# Substitutions in a nanobody against a Bacillaceae STAS/SEC14 domain protein

Target, a STAS/SEC14 domain-containing protein from Bacillaceae (possibly a single domain of it): MWDVKIVDTKNHIIYLKWAGLVKPREVGEANNKLAECIDQLGSRFDMVVDMAELKVWTPETQQEIVKHQQWLIGAGLGKAAVVVNGAIAKMQLKRTAKESSHSNEHHFTSYEDAMAFLQKEAVV

Starting binder, a nanobody (VHH): QLQLVESGGGLVQAGGSLRLSCTASGSADYMGWFRQGPGKEREFVAVIRVKTGNTYYVDSVKGRFTISRDNAKNTLYLQMNSLKSEDTAVYYCAAIVLGDGIDFYWGKGTRVTVSS

The predicted pose of the binder on its target:
């Protein structure tokens, strides 16, 4: 399953969720909703990608996801904050921080941390 | 099938300029340019969202390259200024159609070589 919505109009942040089993047709449906959100913002945008509940996708779905990622870069995507399963994501975040360069994909274990990163605000 | 024909490639000295053209047989949701340098994977360069006219660029070409489209001629352009040796690549015109999936259509490519 999937969900797509604008979650921060001021900072141009779009939310994308992948959960459970994701079929190729569902990637197409999500892409159509993403295109609507991108057109509404009318400029470059960042994304929070919630994958914490993702179980699996087939090789056919993977092919669609690759095209989806290439398209989003061409459609104006800046930073992507990806929320992943806790234990795995923690190891990946350490690797990413160690290799820090111009990667626009950043991994987090919580939605709140991903949003804070994109919004670059301190909560008192 | 959507057909794309590129032209305008060639040999140019660093700091020079070149304009690529791409004529399309039909319409798409996005039109753009990708490139593949020696020993590298194909990478995004620039794109136009046809519906809105919005443009997007990879950071390495911002301020140097300008993408534009002539709707009447169904022709996409890439104006490349201040060329660098790292811009050497085969440049592909691309069209993207959003439907049940994403369909990419590619031209055959036009070679750009930037010499010192």
């Amino acid at each position: 399953m999937w969900d797509v919505k604008i979650v921060d109009t001021k900072n141009h942040i779009i939310y994308l969720k992948w959960a459970g089993l994701v079929k190729p047709r569902e990637v197409g449906e999500a892409n159509n909703k993403l295109a609507e959100c991108i057109d509404q913002l009318g400029s470059r945008f960042d994304m929070v990608v919630d994958m914490a509940e993702l179980k699996v996708w087939t090789p056919e779905t993977q092919q669609e996801i690759v095209k989806h990622q290439q398209w989003l870069i061409g459609a104006g995507l800046g930073k992507a904050a990806v929320v992943v399963n806790g234990a795995i994501a923690k190891m990946q975040l350490k690797r990413t921080a160690k290799e820090s360069s111009h990667s626009n994909e950043h991994h987090f274990t919580s939605y709140e941390d991903a949003m804070a990163f994109l919004q670059k605000e301190a909560v008192v | 099938q959507l057909q794309l024909v590129e032209s305008g490639g060639g040999l140019v000295q660093a700091g020079g300029s070149l304009r690529l053209s791409c004529t399309a047989s039909g319409s798409a949701d996005y039109m753009g340019w990708f490139r593949q340098g020696p020993g590298k994977e194909r990478e995004f360069v620039a794109v136009i969202r046809v519906k809105t006219g919005n443009t997007y660029y990879v950071d390495s070409v911002k301020g140097r390259f300008t993408i534009s489209r002539d709707n009447a001629k169904n022709t996409l352009y890439l104006q490349m200024n201040s060329l660098k040796s790292e811009d050497t690549a085969v440049y592909y015109c691309a069209a993207i159609v959003l439907g049940d999936g994403i369909d990419f259509y590619w031209g055959k490519g036009t070679r750009v070589t930037v010499s010192s």

The site lay mainly on two helical stretches of the target, one including N31 and D39 and the other K67 to A75, along with the loop residues S43, R44 and G76. In the starting model, binder residues Y30, I96, L98 and I102 gathered around target W71, while binder F104 rested against target K67 and Q70. Binder F44 and V47 covered target G74, and binder Y56 lay across the loops. Salt bridges joined binder R49 to target D39 and binder D59 to target R44.

All structures and changes in binding came from computational prediction, and none was measured at the bench. A script chose the substitutions, and each mutant was built on and compared with the incumbent, the best design up to that point. Residues are numbered sequentially along each chain, without an antibody numbering scheme.

## 1. I102G

I102G was predicted to bind far more weakly than the starting design. Binder I102 had nestled among target N31, K67, H68 and W71, with a backbone hydrogen bond to K67, and with glycine the nanobody could not be placed reliably. Removing the side chain probably emptied a hydrophobic slot and loosened the binder loop.

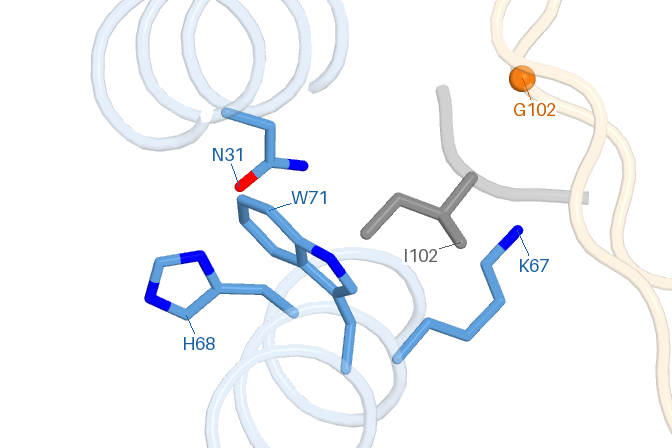
I102G laid onto the earlier design's pose, with the old side chain in gray, the new residue in orange and target N31, K67, H68 and W71 in blue. Dashes in these pictures mark polar contacts in a single prediction; the description keeps to bonds found in a majority of the models.

## 2. N54D

Predicted affinity was much lower for N54D, so the starting design stayed. Binder N54 had only grazed target G42, yet the mutant had no dependable binding position. So light a contact does not explain the loss, although a new negative charge may have been unwelcome in the neighborhood of target D39.

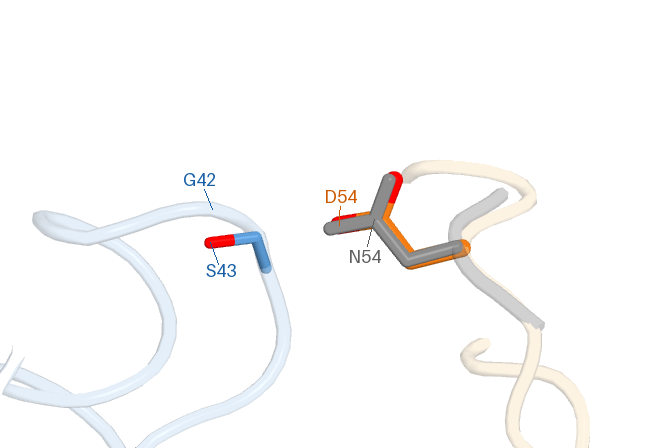
N54D superimposed on the earlier design's pose, with target G42 and S43.

## 3. Y30T

Y30T was expected to hurt binding severely and was dropped. The ring of binder Y30 had lain against target W71 and A75, and without it the arrangement of the complex became uncertain. Threonine was probably too short to cover the same surface.

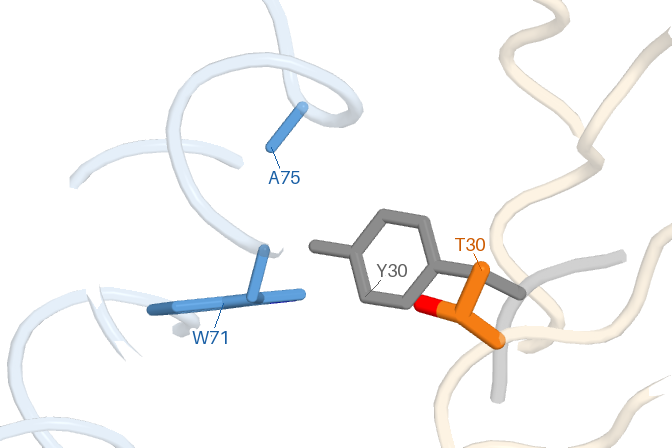
Y30T beside target W71 and A75.

## 4. I102L

The I102L mutant was predicted to bind more tightly and became the incumbent. Binder L102 kept the packing against target N31, K67, H68 and W71 and the backbone hydrogen bond to K67, and gained a backbone hydrogen bond to target E64. Leucine is as large as isoleucine but branches farther from the main chain. It may therefore have filled the space that glycine left empty while letting the backbone settle closer to the helix.

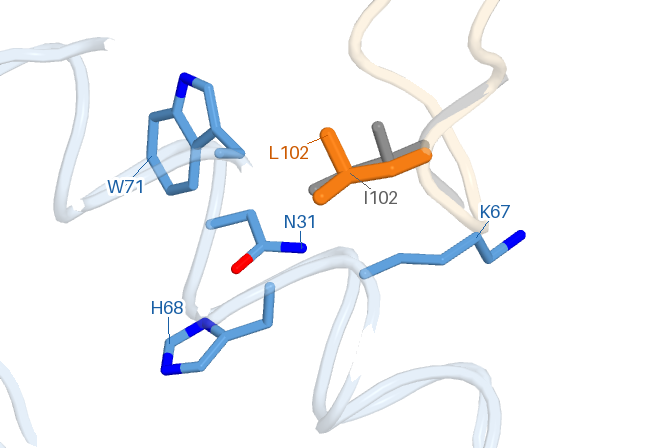
I102L among target N31, K67, H68 and W71.

## 5. D103N

D103N lowered predicted affinity and was not kept. Neither aspartate nor asparagine at binder position 103 made a lasting contact with the target, so the contacts offered no explanation. An indirect effect on loop shape or overall charge was possible.

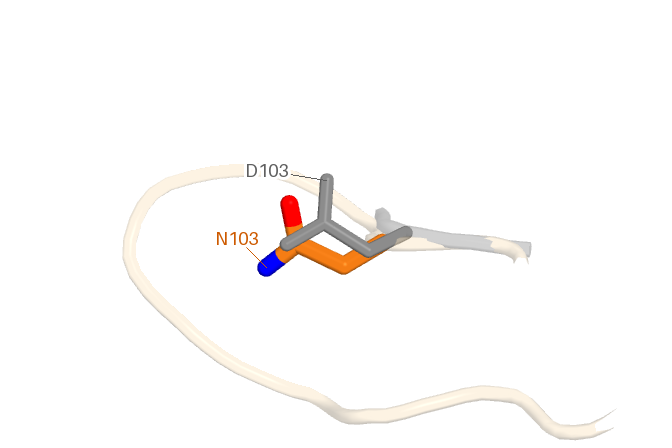
D103N, with no target residue close enough to be drawn.

## 6. N54R

With N54R, predicted binding was essentially unchanged, and the incumbent stayed. Binder R54 lay more fully against target G42 than asparagine had, but binder T52 lost its contact with target D39. The gain and the loss may have cancelled.

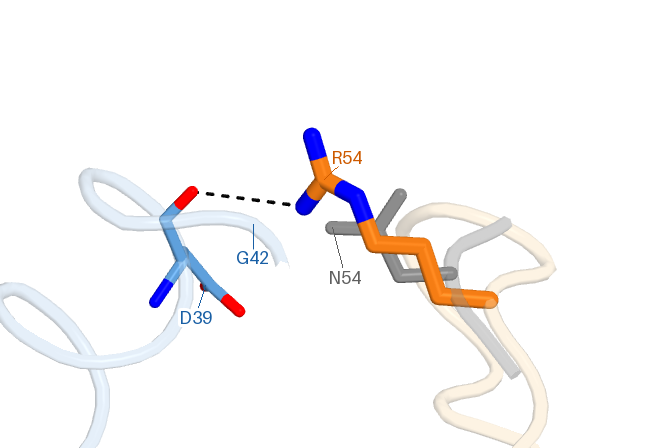
N54R near target D39 and G42.

## 7. A28G+N54R

The double mutant A28G+N54R was predicted to bind better, and both substitutions were carried forward. Binder R54 now rested against target G42 and hydrogen-bonded to its backbone, where N54 had made only glancing contact. Because G42 has no side chain, its backbone is an accessible partner for a long hydrogen-bond donor.

Binder position 28 had no persistent contact with the target as either alanine or glycine. Since N54R alone had been neutral, glycine may have helped by letting its loop adjust. A28G was never tried alone, however, so whether it acted independently or needed the arginine remained open.

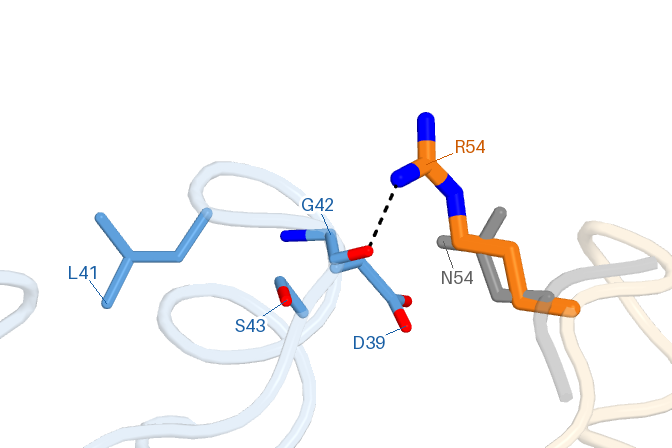
The N54R substitution of this mutant, with target D39, L41, G42 and S43.

## 8. R49F

R49F brought a large fall in predicted affinity and was rejected. Binder R49 had formed a salt bridge with target D39, and the mutant gave no trustworthy model of the complex. Phenylalanine supplies bulk but cannot pair with a carboxylate, so it probably left D39 without a partner.

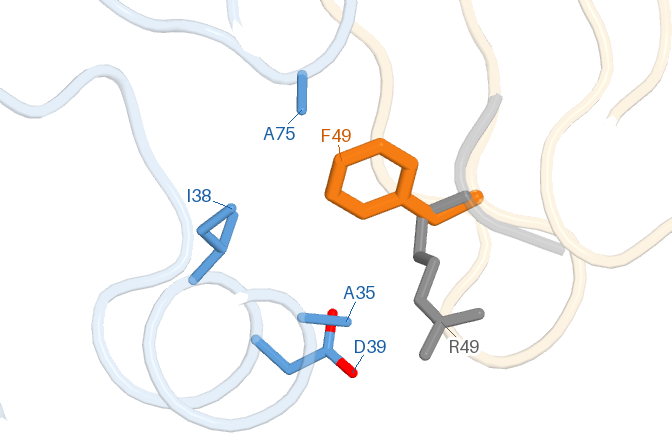
R49F overlaid on the earlier design's pose, with target A35, I38, D39 and A75.

## 9. R49S

The R49S mutant was predicted to bind far worse than the incumbent. Serine is polar but short and uncharged, so it could not reproduce the salt bridge to target D39, and the binder's placement was again unclear. The failure of both a large and a small neutral residue suggested that this position needed the charge and reach of arginine.

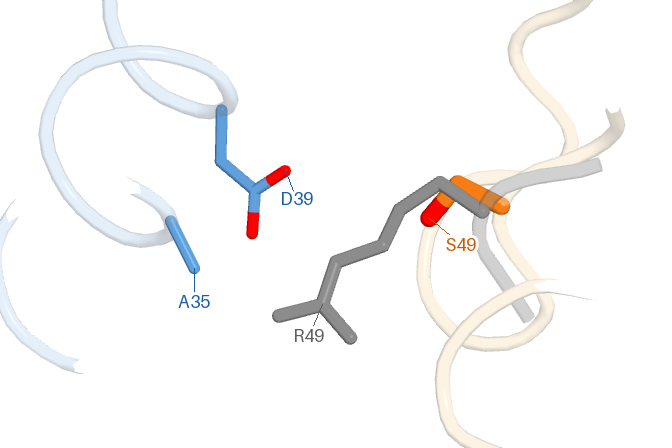
R49S with target A35 and D39.

## 10. Y56H

Y56H was expected to help binding, and this mutant became the incumbent. In the preceding incumbent, binder Y56 had leaned on target A75 and G76. Histidine kept G76 and exchanged A75 for target R44. Its smaller, polar ring may have fitted better between these target loops, though no new hydrogen bond appeared to account for the gain.

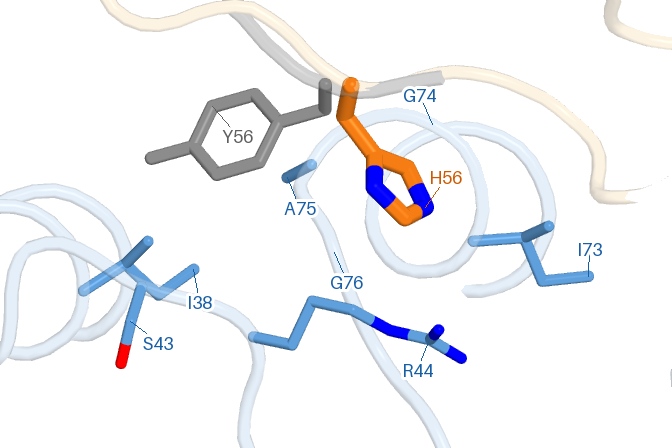
Y56H with the surrounding target residues, including R44, A75 and G76.

## 11. G99D

Predicted affinity was lower with G99D, which was set aside. The backbone hydrogen bond from binder position 99 to target N32 survived. Farther along the loop, however, binder L102 lost its packing against target N31 and its backbone hydrogen bond to target E64. Glycine allows backbone angles that other residues resist, so aspartate may have distorted the loop.

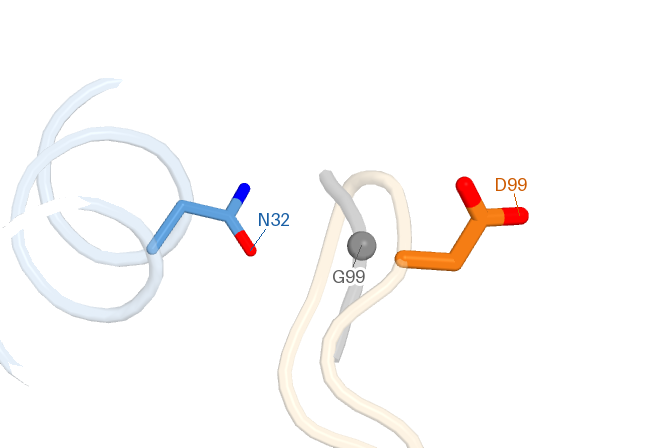
G99D next to target N32.

## 12. F104W

F104W was predicted to weaken binding greatly, and phenylalanine was retained. Binder F104 had been seated against target K67 and W71, whereas tryptophan only brushed Q70 and W71. The larger ring probably did not fit the same space. Binder K62 also moved away from the like-charged target R44, but any relief from that repulsion was evidently too small to compensate.

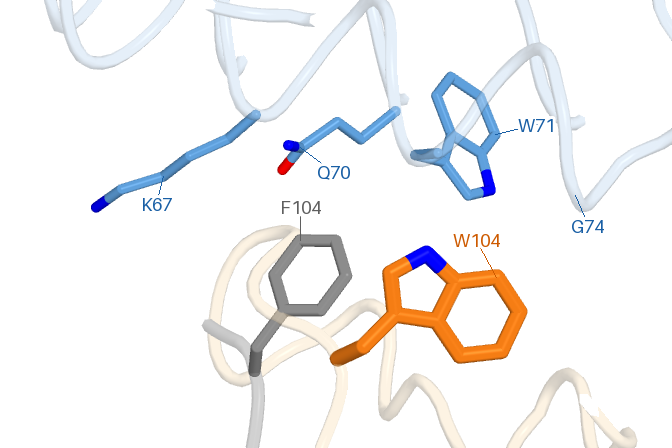
F104W with target K67, Q70, W71 and G74.

## 13. Y30I

For Y30I, predicted affinity was far below the incumbent's. Binder Y30 had covered target W71 and A75, and with isoleucine no convincing bound arrangement emerged. Taken with Y30T, this suggested that hydrophobicity alone was not enough. Both replacements are shorter and branched at the beta carbon, and neither offers the flat face of a ring.

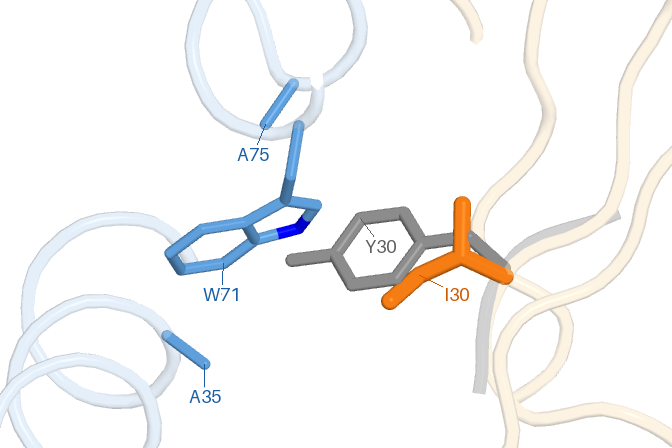
Y30I laid onto the earlier design's pose, with target A35, W71 and A75.

## 14. L98W

L98W was expected to hurt binding badly and was discarded. Binder L98 had sat against target W71, and the tryptophan mutant could not be positioned with any certainty. With several binder side chains already clustered around W71, there was probably no room for another bulky ring.

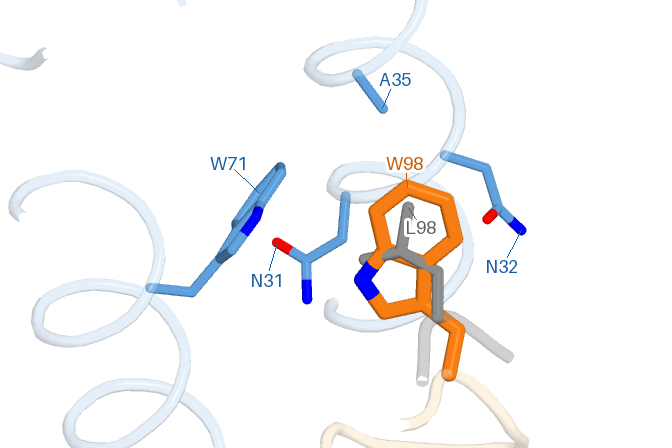
L98W with target N31, N32, A35 and W71.

## 15. G101S

G101S raised predicted affinity and was carried forward. Binder G101 had lightly touched target G28 and E64, and serine made similarly faint contact with E64 and K67. Meanwhile, binder G99 lost its backbone hydrogen bond to target N32. These contacts did not explain the improvement, although serine may have steadied the loop in a useful shape.

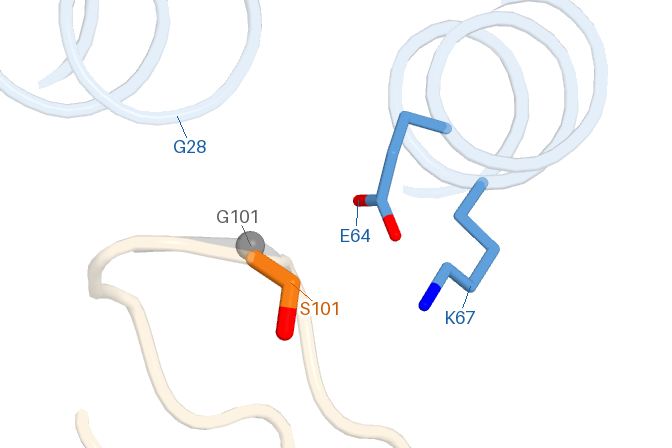
G101S near target G28, E64 and K67.

## 16. G99D

G99D, now made alongside S101, was predicted to bind more weakly, and the incumbent stood. Glycine and aspartate at binder position 99 both just skimmed target G28 and N32, so the contacts showed no cause. Losses in both backgrounds pointed to a need for glycine's flexibility, or to a cost of placing another negative charge beside binder D100.

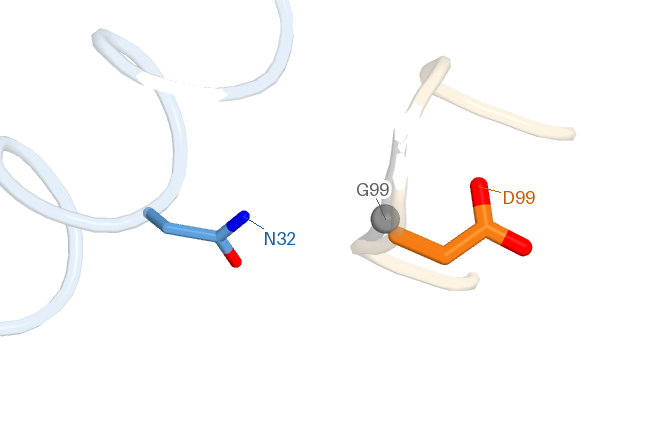
G99D with target N32.

## The final design

The best design was the mutant from step 15, which carried A28G+N54R+Y56H+G101S+I102L. It was predicted to bind far better than the starting nanobody, and its interface was modelled with confidence.

Final sequence: QLQLVESGGGLVQAGGSLRLSCTASGSGDYMGWFRQGPGKEREFVAVIRVKTGRTHYVDSVKGRFTISRDNAKNTLYLQMNSLKSEDTAVYYCAAIVLGDSLDFYWGKGTRVTVSS

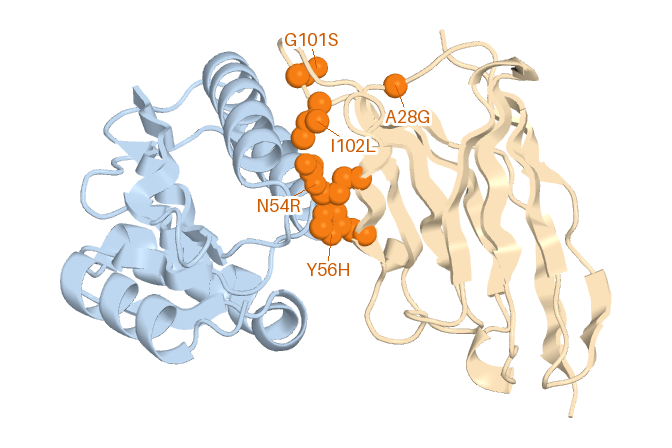
The whole final complex, with the target in pale blue, the binder in pale orange and the side chains that differ from the start as orange spheres.

## What this target wants from a binder

The predictions favored a closely fitted hydrophobic cluster around target W71, made of binder Y30, I96, L98, L102 and F104. Among the residues tried, they preferred an aromatic ring at 30, leucine at 98 and phenylalanine at 104. At 102 they favored leucine, which also made backbone hydrogen bonds to target E64 and K67. Binder F44 and V47 extended the nonpolar contact around target G74, although they, like I96, were never varied.

Around that cluster, the clearest preference was for the long, positive side chain of binder R49 opposite target D39. Histidine was favored at binder position 56, against target R44 and G76. Arginine at 54 reached the backbone of target G42, but gave a predicted gain only together with binder G28. In the long binder loop, the predictions preferred glycine at 99, serine at 101 and aspartate at 103, for reasons the contacts left unclear. The final model also paired binder D100 with target R25 and left binder K62 near the like charge of target R44, and neither position was tested.

The largest predicted losses marked what to avoid in the binder: removing the side chain at 102, replacing the ring at 30 with a shorter branched residue, putting tryptophan at 98 or 104, neutralizing 49, or placing aspartate at 54. The predicted gains came from modest changes of shape and from adjustments around the rim, with the W71 cluster and the salt bridge to D39 left in place.